User: What surface does this minibinder cover on its target, the IS658 transposase from Bacillota?

Target sequence: MSYKHLTTFERARIETLYDQGKSIRTIPEKLDRSPSTISREINRNLQDDSYTSEHAQDNYIHRRSH

Starting binder: SPRERRARRARRIARELRRLGDELLRYPDDRRRNRYLASIADAAEEIIRENPAPSTSQLDNAEAAVRLARRHLRRVRALQ

This is the structural model for those sequences.
């Protein structure tokens, strides 16, 4: 059993799809990831109702460092 | 062959990411984000070194990074 963190490319894709107005149901399907994984990722990294992959990556790195 | 097509696509994406990253690093606005997006080129080159013919899904994800970098380049150019 492996635990798979979201990749840099996957976070970039989340940002692209989110910016295009794709629903929280569509983004998981495009990434072949569970809806709960994607929902948690987006919600924990929102800034002003916006998701950016840079911010999400920084938060991920910070969490692993502490 | 399908594998060769994926390999050529991977190399094109990596080259485009490198081109976009180098261009972004020339702009003074939003330098932290520019460096982040440029660093994606480094990640892409390493992934291709380890897996020269990535899956179609991996390539689609990498192309999203190209689109993100292109959009951001347009934004920083508009600020000049």

Model: The modelled site is a mostly helical patch, where stretches near the two ends of this target sequence come together and mix nonpolar, polar and charged side chains. Every structure and every effect on binding described here comes from computation, with no experiment behind it.

User: Before I order the binder mutation Tyr36→Arg, is it predicted to hurt binding?

Model: Yes, predicted binding suffers. Position 36 is in the binder's second helix, but neither version has a reliable placement on the target, so contacts cannot explain the loss. The starting design remains the incumbent, the best so far.

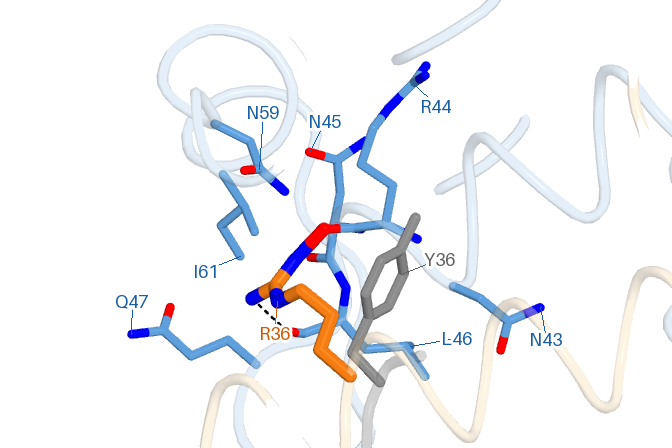
Tyr36→Arg, with the old binder overlaid on the new pose, shows the old side chain in gray, the new in orange and target residues including Asn43, Arg44 and Leu46 in blue. The close-ups each come from a single predicted structure, whose polar contacts are dashed; the text goes by what most predictions agree on, which may be fewer bonds.

User: Is the Arg71→His mutant predicted to be the better binder?

Model: No, it is predicted to be worse. A long, positive side chain in the third helix becomes shorter and mostly neutral, though the docking is too uncertain to say what that costs.

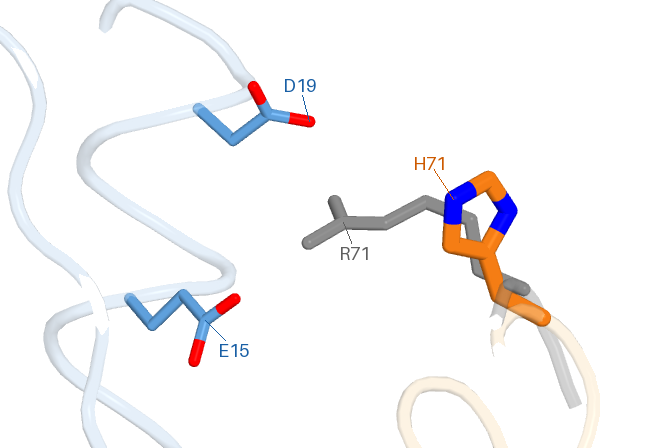
Arg71→His is shown with target Glu15 and Asp19.

User: Would you expect Tyr36→His to destabilise the complex?

Model: Yes, the complex is likely destabilised. Histidine offers a smaller, more polar ring, but there is again no trustworthy geometry to interpret.

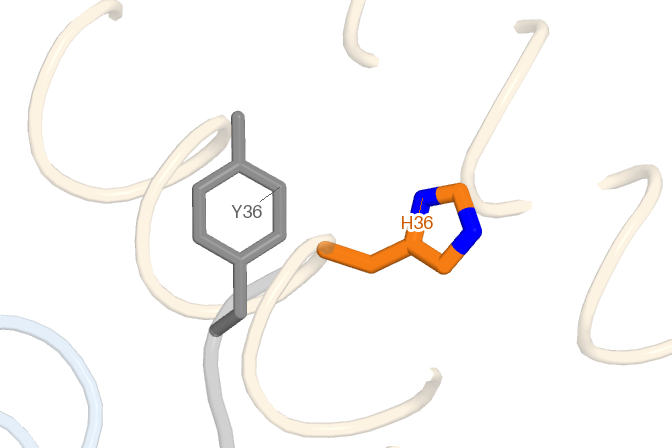
Tyr36→His is shown with the old binder overlaid on the new pose and no target residue near enough to draw.

User: If I order Leu68→Val, should I expect binding to suffer?

Model: Yes, computed binding is weaker. Valine keeps this third-helix position nonpolar while shortening its reach. Neither design settles convincingly on the target, so the cause stays open.

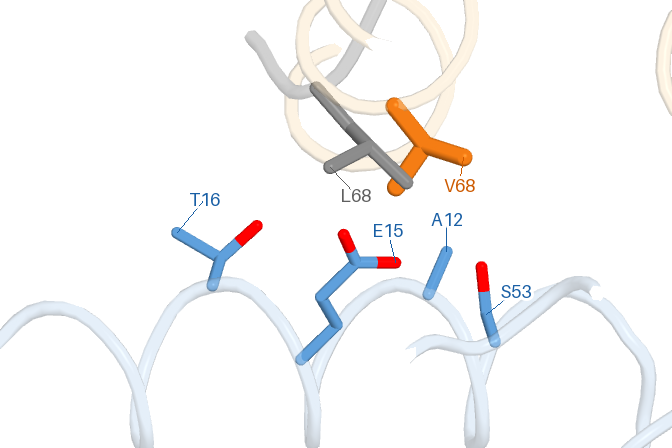
Leu68→Val is shown with target Ala12, Glu15, Thr16 and Ser53.

User: Is Leu68→His predicted to bind better than the incumbent?

Model: No, it is predicted to bind worse. Both replacements fall short, which suggests that leucine's size and nonpolar character suit the position, although no dependable contacts support that here.

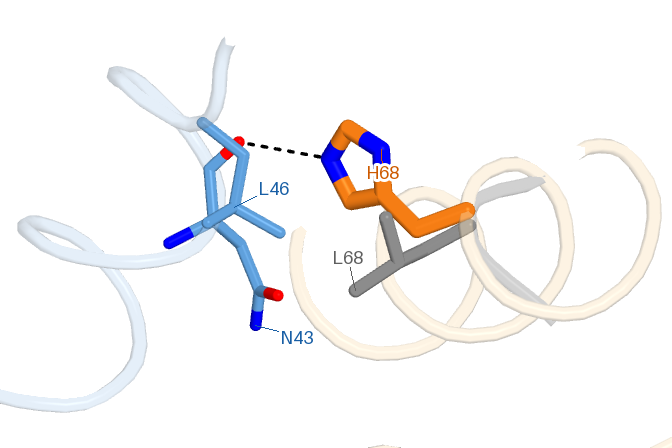
Leu68→His is shown with target Asn43 and Leu46, the old binder overlaid on the new pose.

User: Would Ala62→Ser be expected to destabilise the complex?

Model: Yes, it likely does. Serine adds a hydroxyl to the third helix and favors helices less than alanine. Either could matter, but the binder's placement remains unresolved.

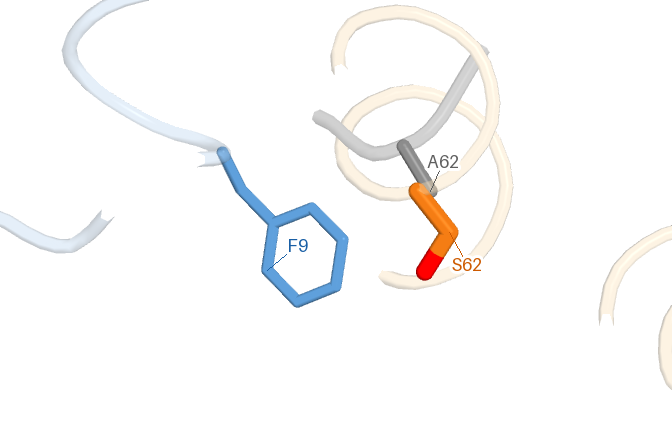
Ala62→Ser is shown with target Phe9.

User: Before Arg67→Val goes on the order sheet, does it hurt predicted binding?

Model: No, it is actually predicted to help. The binder now adopts a credible position, with Val67 in its third helix just grazing target Thr16. So light a touch hardly explains the gain; removing a bulky, charged side chain may let the helix settle. This mutant becomes the incumbent.

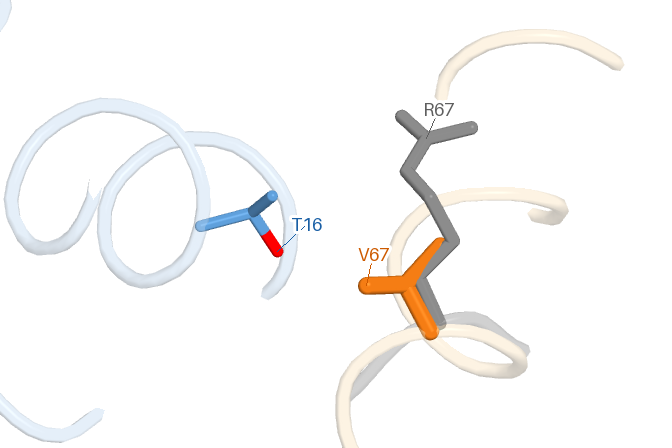
Arg67→Val is shown with target Thr16.

User: With Val67 carried forward, is Asp60→His predicted to be the better binder?

Model: No, the prediction is worse. Asp60, in the binder's third helix, only brushes target Arg13, and with histidine the docking becomes uncertain. A negative charge near that arginine may be useful.

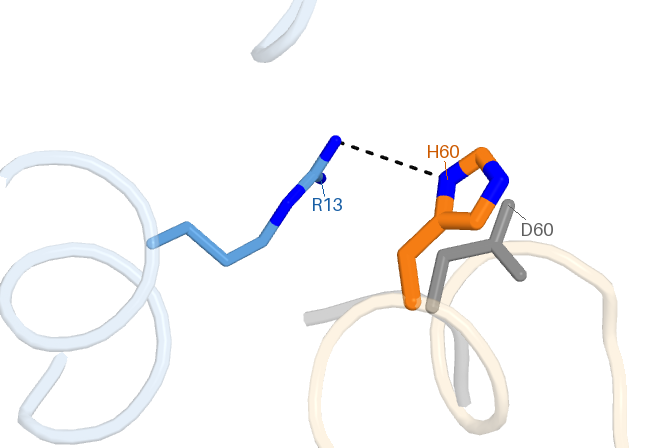
Asp60→His is shown with target Arg13.

User: Would you expect Tyr36→Arg to destabilise this incumbent's complex?

Model: Yes, it is likely destabilised by a large margin. Binder Tyr36 hydrogen-bonds to target Ser53 and lies against Ser53, Glu54 and Gln57, whereas the arginine mutant has no reliable placement. Tyrosine's flat ring and hydroxyl probably provide a fit that a flexible, charged chain cannot.

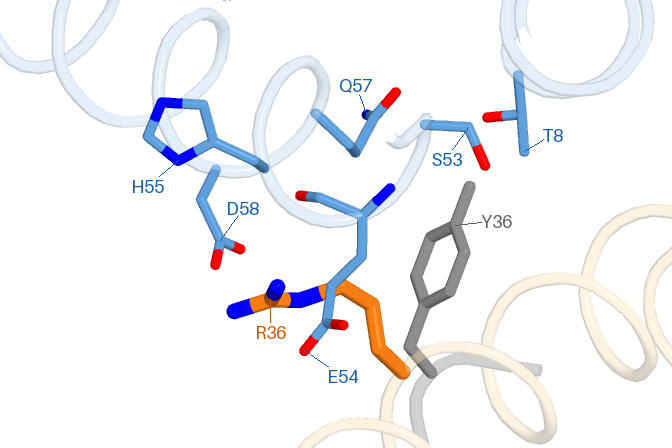
Tyr36→Arg is overlaid on the earlier design's pose, with target residues including Ser53, Glu54, Gln57 and Asp58.

User: And if I order Tyr36→His on this background, is binding expected to suffer?

Model: Yes, predicted binding suffers badly. The tyrosine's contacts with target Ser53, Glu54 and Gln57 give way to an uncertain arrangement. A ring alone seems insufficient, perhaps because histidine lacks the reach to make the same hydrogen bond.

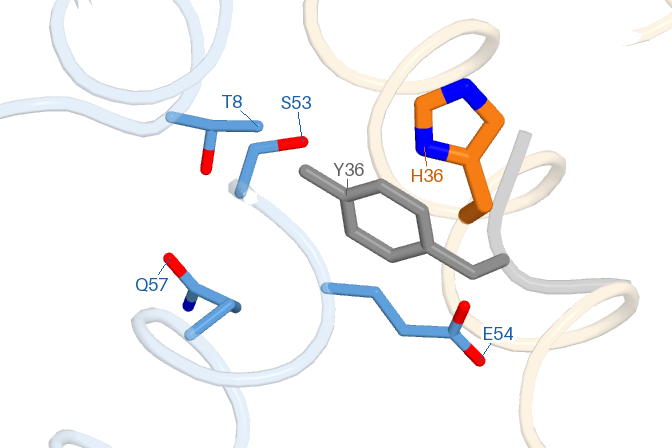
Tyr36→His is shown with target Thr8, Ser53, Glu54 and Gln57.

User: Is the Leu68→Lys mutant predicted to be the better binder?

Model: No, it is predicted to be far worse. Binder Leu68 rests against target Ala12 and Glu15, and the lysine mutant cannot be placed with confidence. Lysine might look like a partner for that glutamate, but together with the valine and histidine results, this suggests a need for leucine's nonpolar bulk.

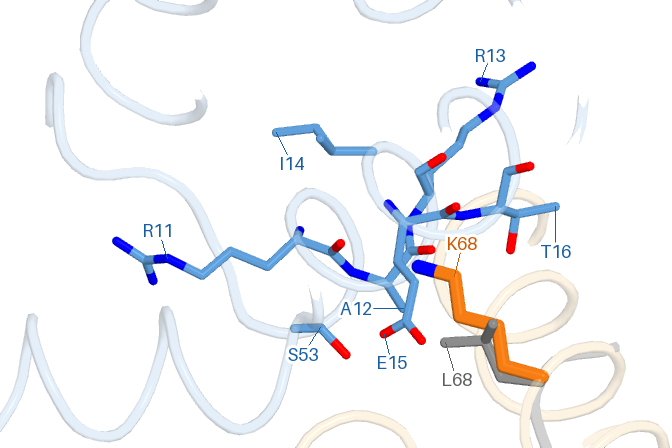
Leu68→Lys is overlaid on the earlier design's pose, with target residues including Ala12, Glu15 and Thr16.

User: Would you expect Ala62→Met to destabilise the complex?

Model: No, the complex is likely stabilised. Both side chains contact target Phe9, but the longer, flexible methionine may cover the ring more fully. A preference for nonpolar contact would also fit the loss with serine. Although binder Asn61 loses its contact with target Arg13, this mutant becomes the incumbent, carrying Val67 and Met62.

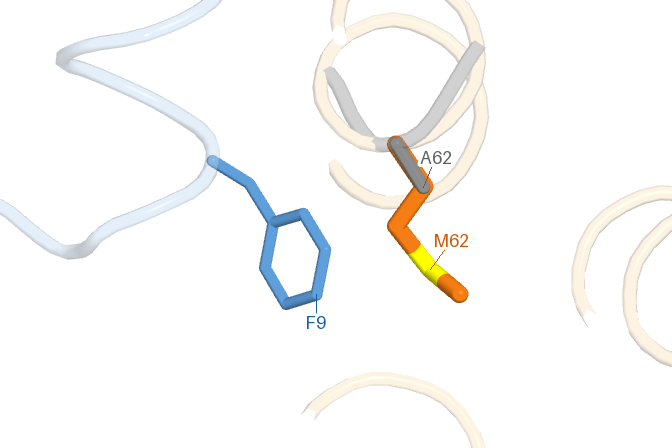
Ala62→Met is shown with target Phe9.

User: Before I add Ala44→Met to the order, does it hurt predicted binding?

Model: No, it is predicted to be essentially neutral. This second-helix position touches target Phe9 with either side chain, and binder Asn61 regains its contact with target Arg13. Alanine apparently suffices here, so the incumbent keeps it.

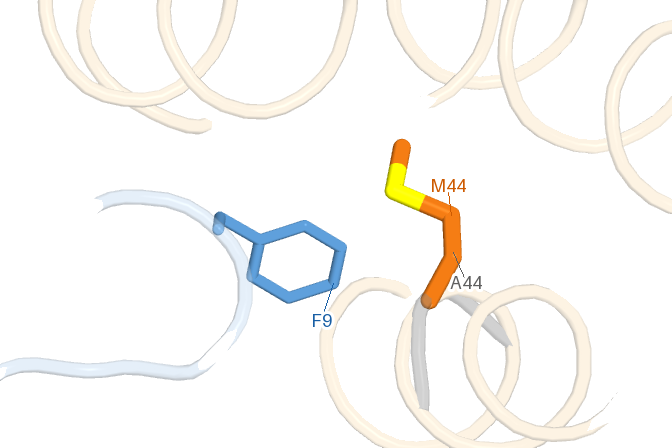
Ala44→Met is shown with target Phe9.

User: With Met62 in place, is Tyr36→Arg predicted to be the better binder?

Model: No, it is predicted to be much worse. Arginine meets target Asp58 and forms a salt bridge, but gives up the hydrogen bond to Ser53 and the packing against Ser53, Glu54 and Gln57. Elsewhere, binder Ala64 and Leu68 gain contacts with target Ala12 and Thr16, respectively, while binder Arg33 loses its salt bridge to target Glu15 and binder Ala44 leaves target Phe9. The new contacts apparently cannot make up for those lost.

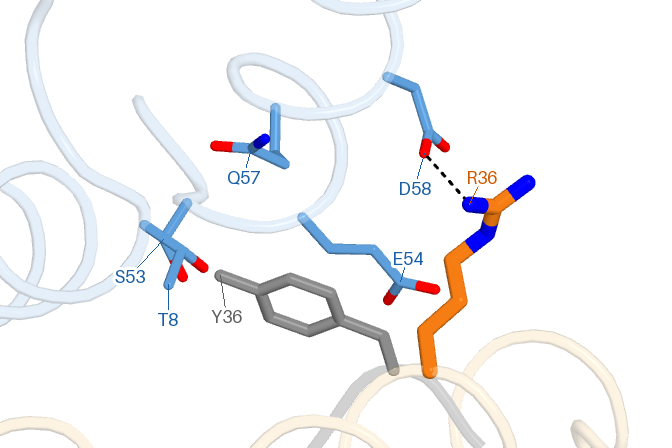
Tyr36→Arg is shown with target Thr8, Ser53, Glu54, Gln57 and Asp58.

User: Would you expect Ile40→Tyr to destabilise the complex?

Model: No, the complex is likely stabilised a great deal. Ile40, in the binder's second helix, leans on target Phe9. Tyrosine keeps that contact, extends to target Ala12 and hydrogen-bonds to Ser53. Binder Leu17, Asn61 and Ala64 also gain contacts with target Phe9, Glu10 and Ala12, respectively. The ring plausibly fills nonpolar space while its hydroxyl reaches the serine, linking the two parts of the site. This mutant becomes the incumbent.

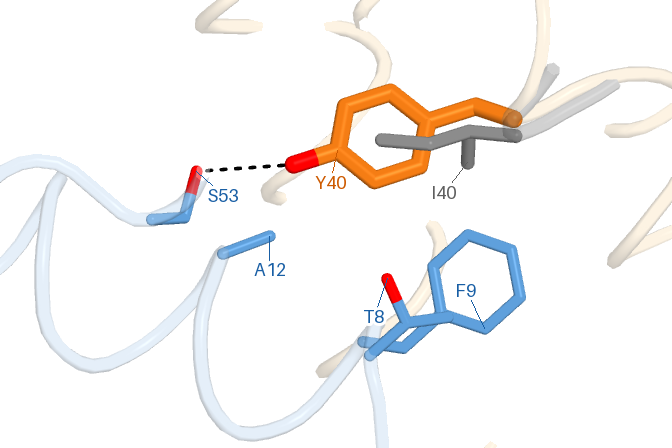
Ile40→Tyr is shown with target Thr8, Phe9, Ala12 and Ser53.

User: Before I order Arg33→Gln, is it expected to hurt binding?

Model: No, predicted binding is essentially unchanged. Arg33, in the binder's second helix, forms salt bridges with target Glu15 and Glu54, while glutamine simply rests against Glu54. Those bridges may add little net benefit, since pairing charges costs them some contact with water. The incumbent stays.

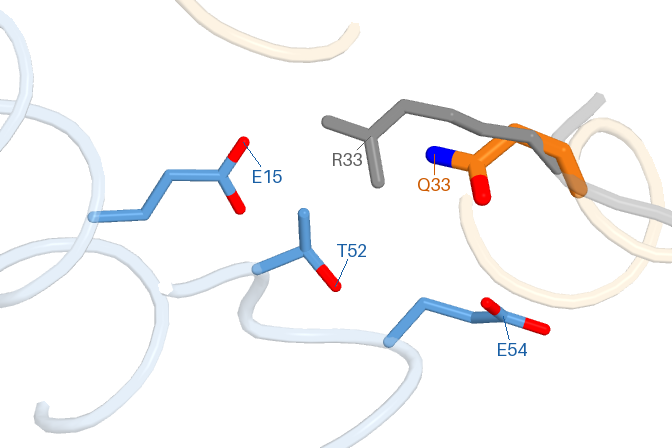
Arg33→Gln is shown with target Glu15, Thr52 and Glu54.

User: Is the Arg33→Asn mutant predicted to be the better binder?

Model: No, it is predicted to be comparable. The shorter amide also trades the salt bridges for contact with target Glu54, which again suggests that this charge is dispensable. The incumbent keeps its arginine.

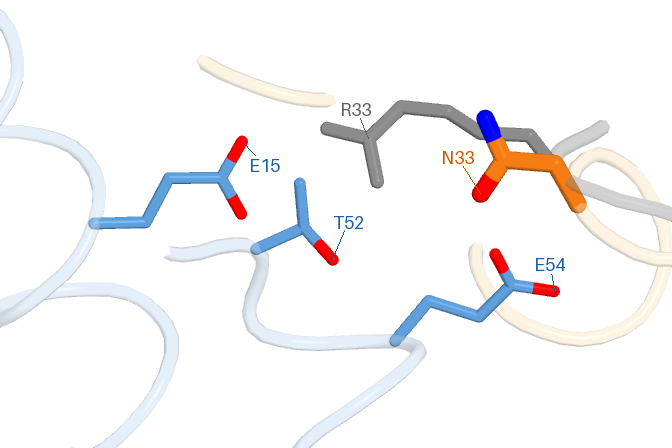
Arg33→Asn is shown with target Glu15, Thr52 and Glu54.

User: Which design ranks highest overall?

Model: The one combining Arg67→Val, Ala62→Met and Ile40→Tyr. Its predicted binding is far better than that of the start, and its interface is modelled with confidence.

Its sequence: SPRERRARRARRIARELRRLGDELLRYPDDRRRNRYLASYADAAEEIIRENPAPSTSQLDNMEAAVVLARRHLRRVRALQ

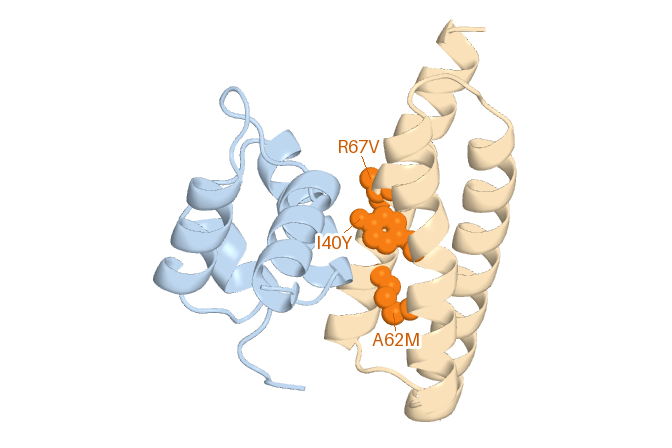
The whole final complex shows the target in pale blue and the binder in pale orange, with side chains that differ from the start as orange spheres.

User: What does this target want from a binder?

Model: The predictions favor a nonpolar enclosure for target Phe9, supplied by binder Leu17, Tyr40, Ala43, Ala44, Ile47, Met62 and Ala65. Added bulk helps selectively: methionine is favored at 62 but makes little difference at 44. They also favor tyrosines at binder positions 36 and 40, each combining ring packing with a hydrogen bond to target Ser53.

Along the third helix, they favor valine at 67 against target Thr16, and leucine at 68 against target Ala12, Glu15 and Thr16. Polar contacts complete the modelled interface: binder Asn61 hydrogen-bonds to target Arg13, binder Arg71 pairs with target Asp19, and binder Arg32 pairs with target Glu54 and Asp58, though no mutant tests 61 or 32 directly. Binder position 33 accepts arginine, glutamine or asparagine about equally.

On the binder, the predictions disfavor arginine or histidine at 36, valine, histidine or lysine at 68, serine at 62, arginine at 67, and histidine at 60 or 71. Even beside the target's acidic residues, they favor keeping a well-fitted tyrosine or leucine over trading it for a positive charge.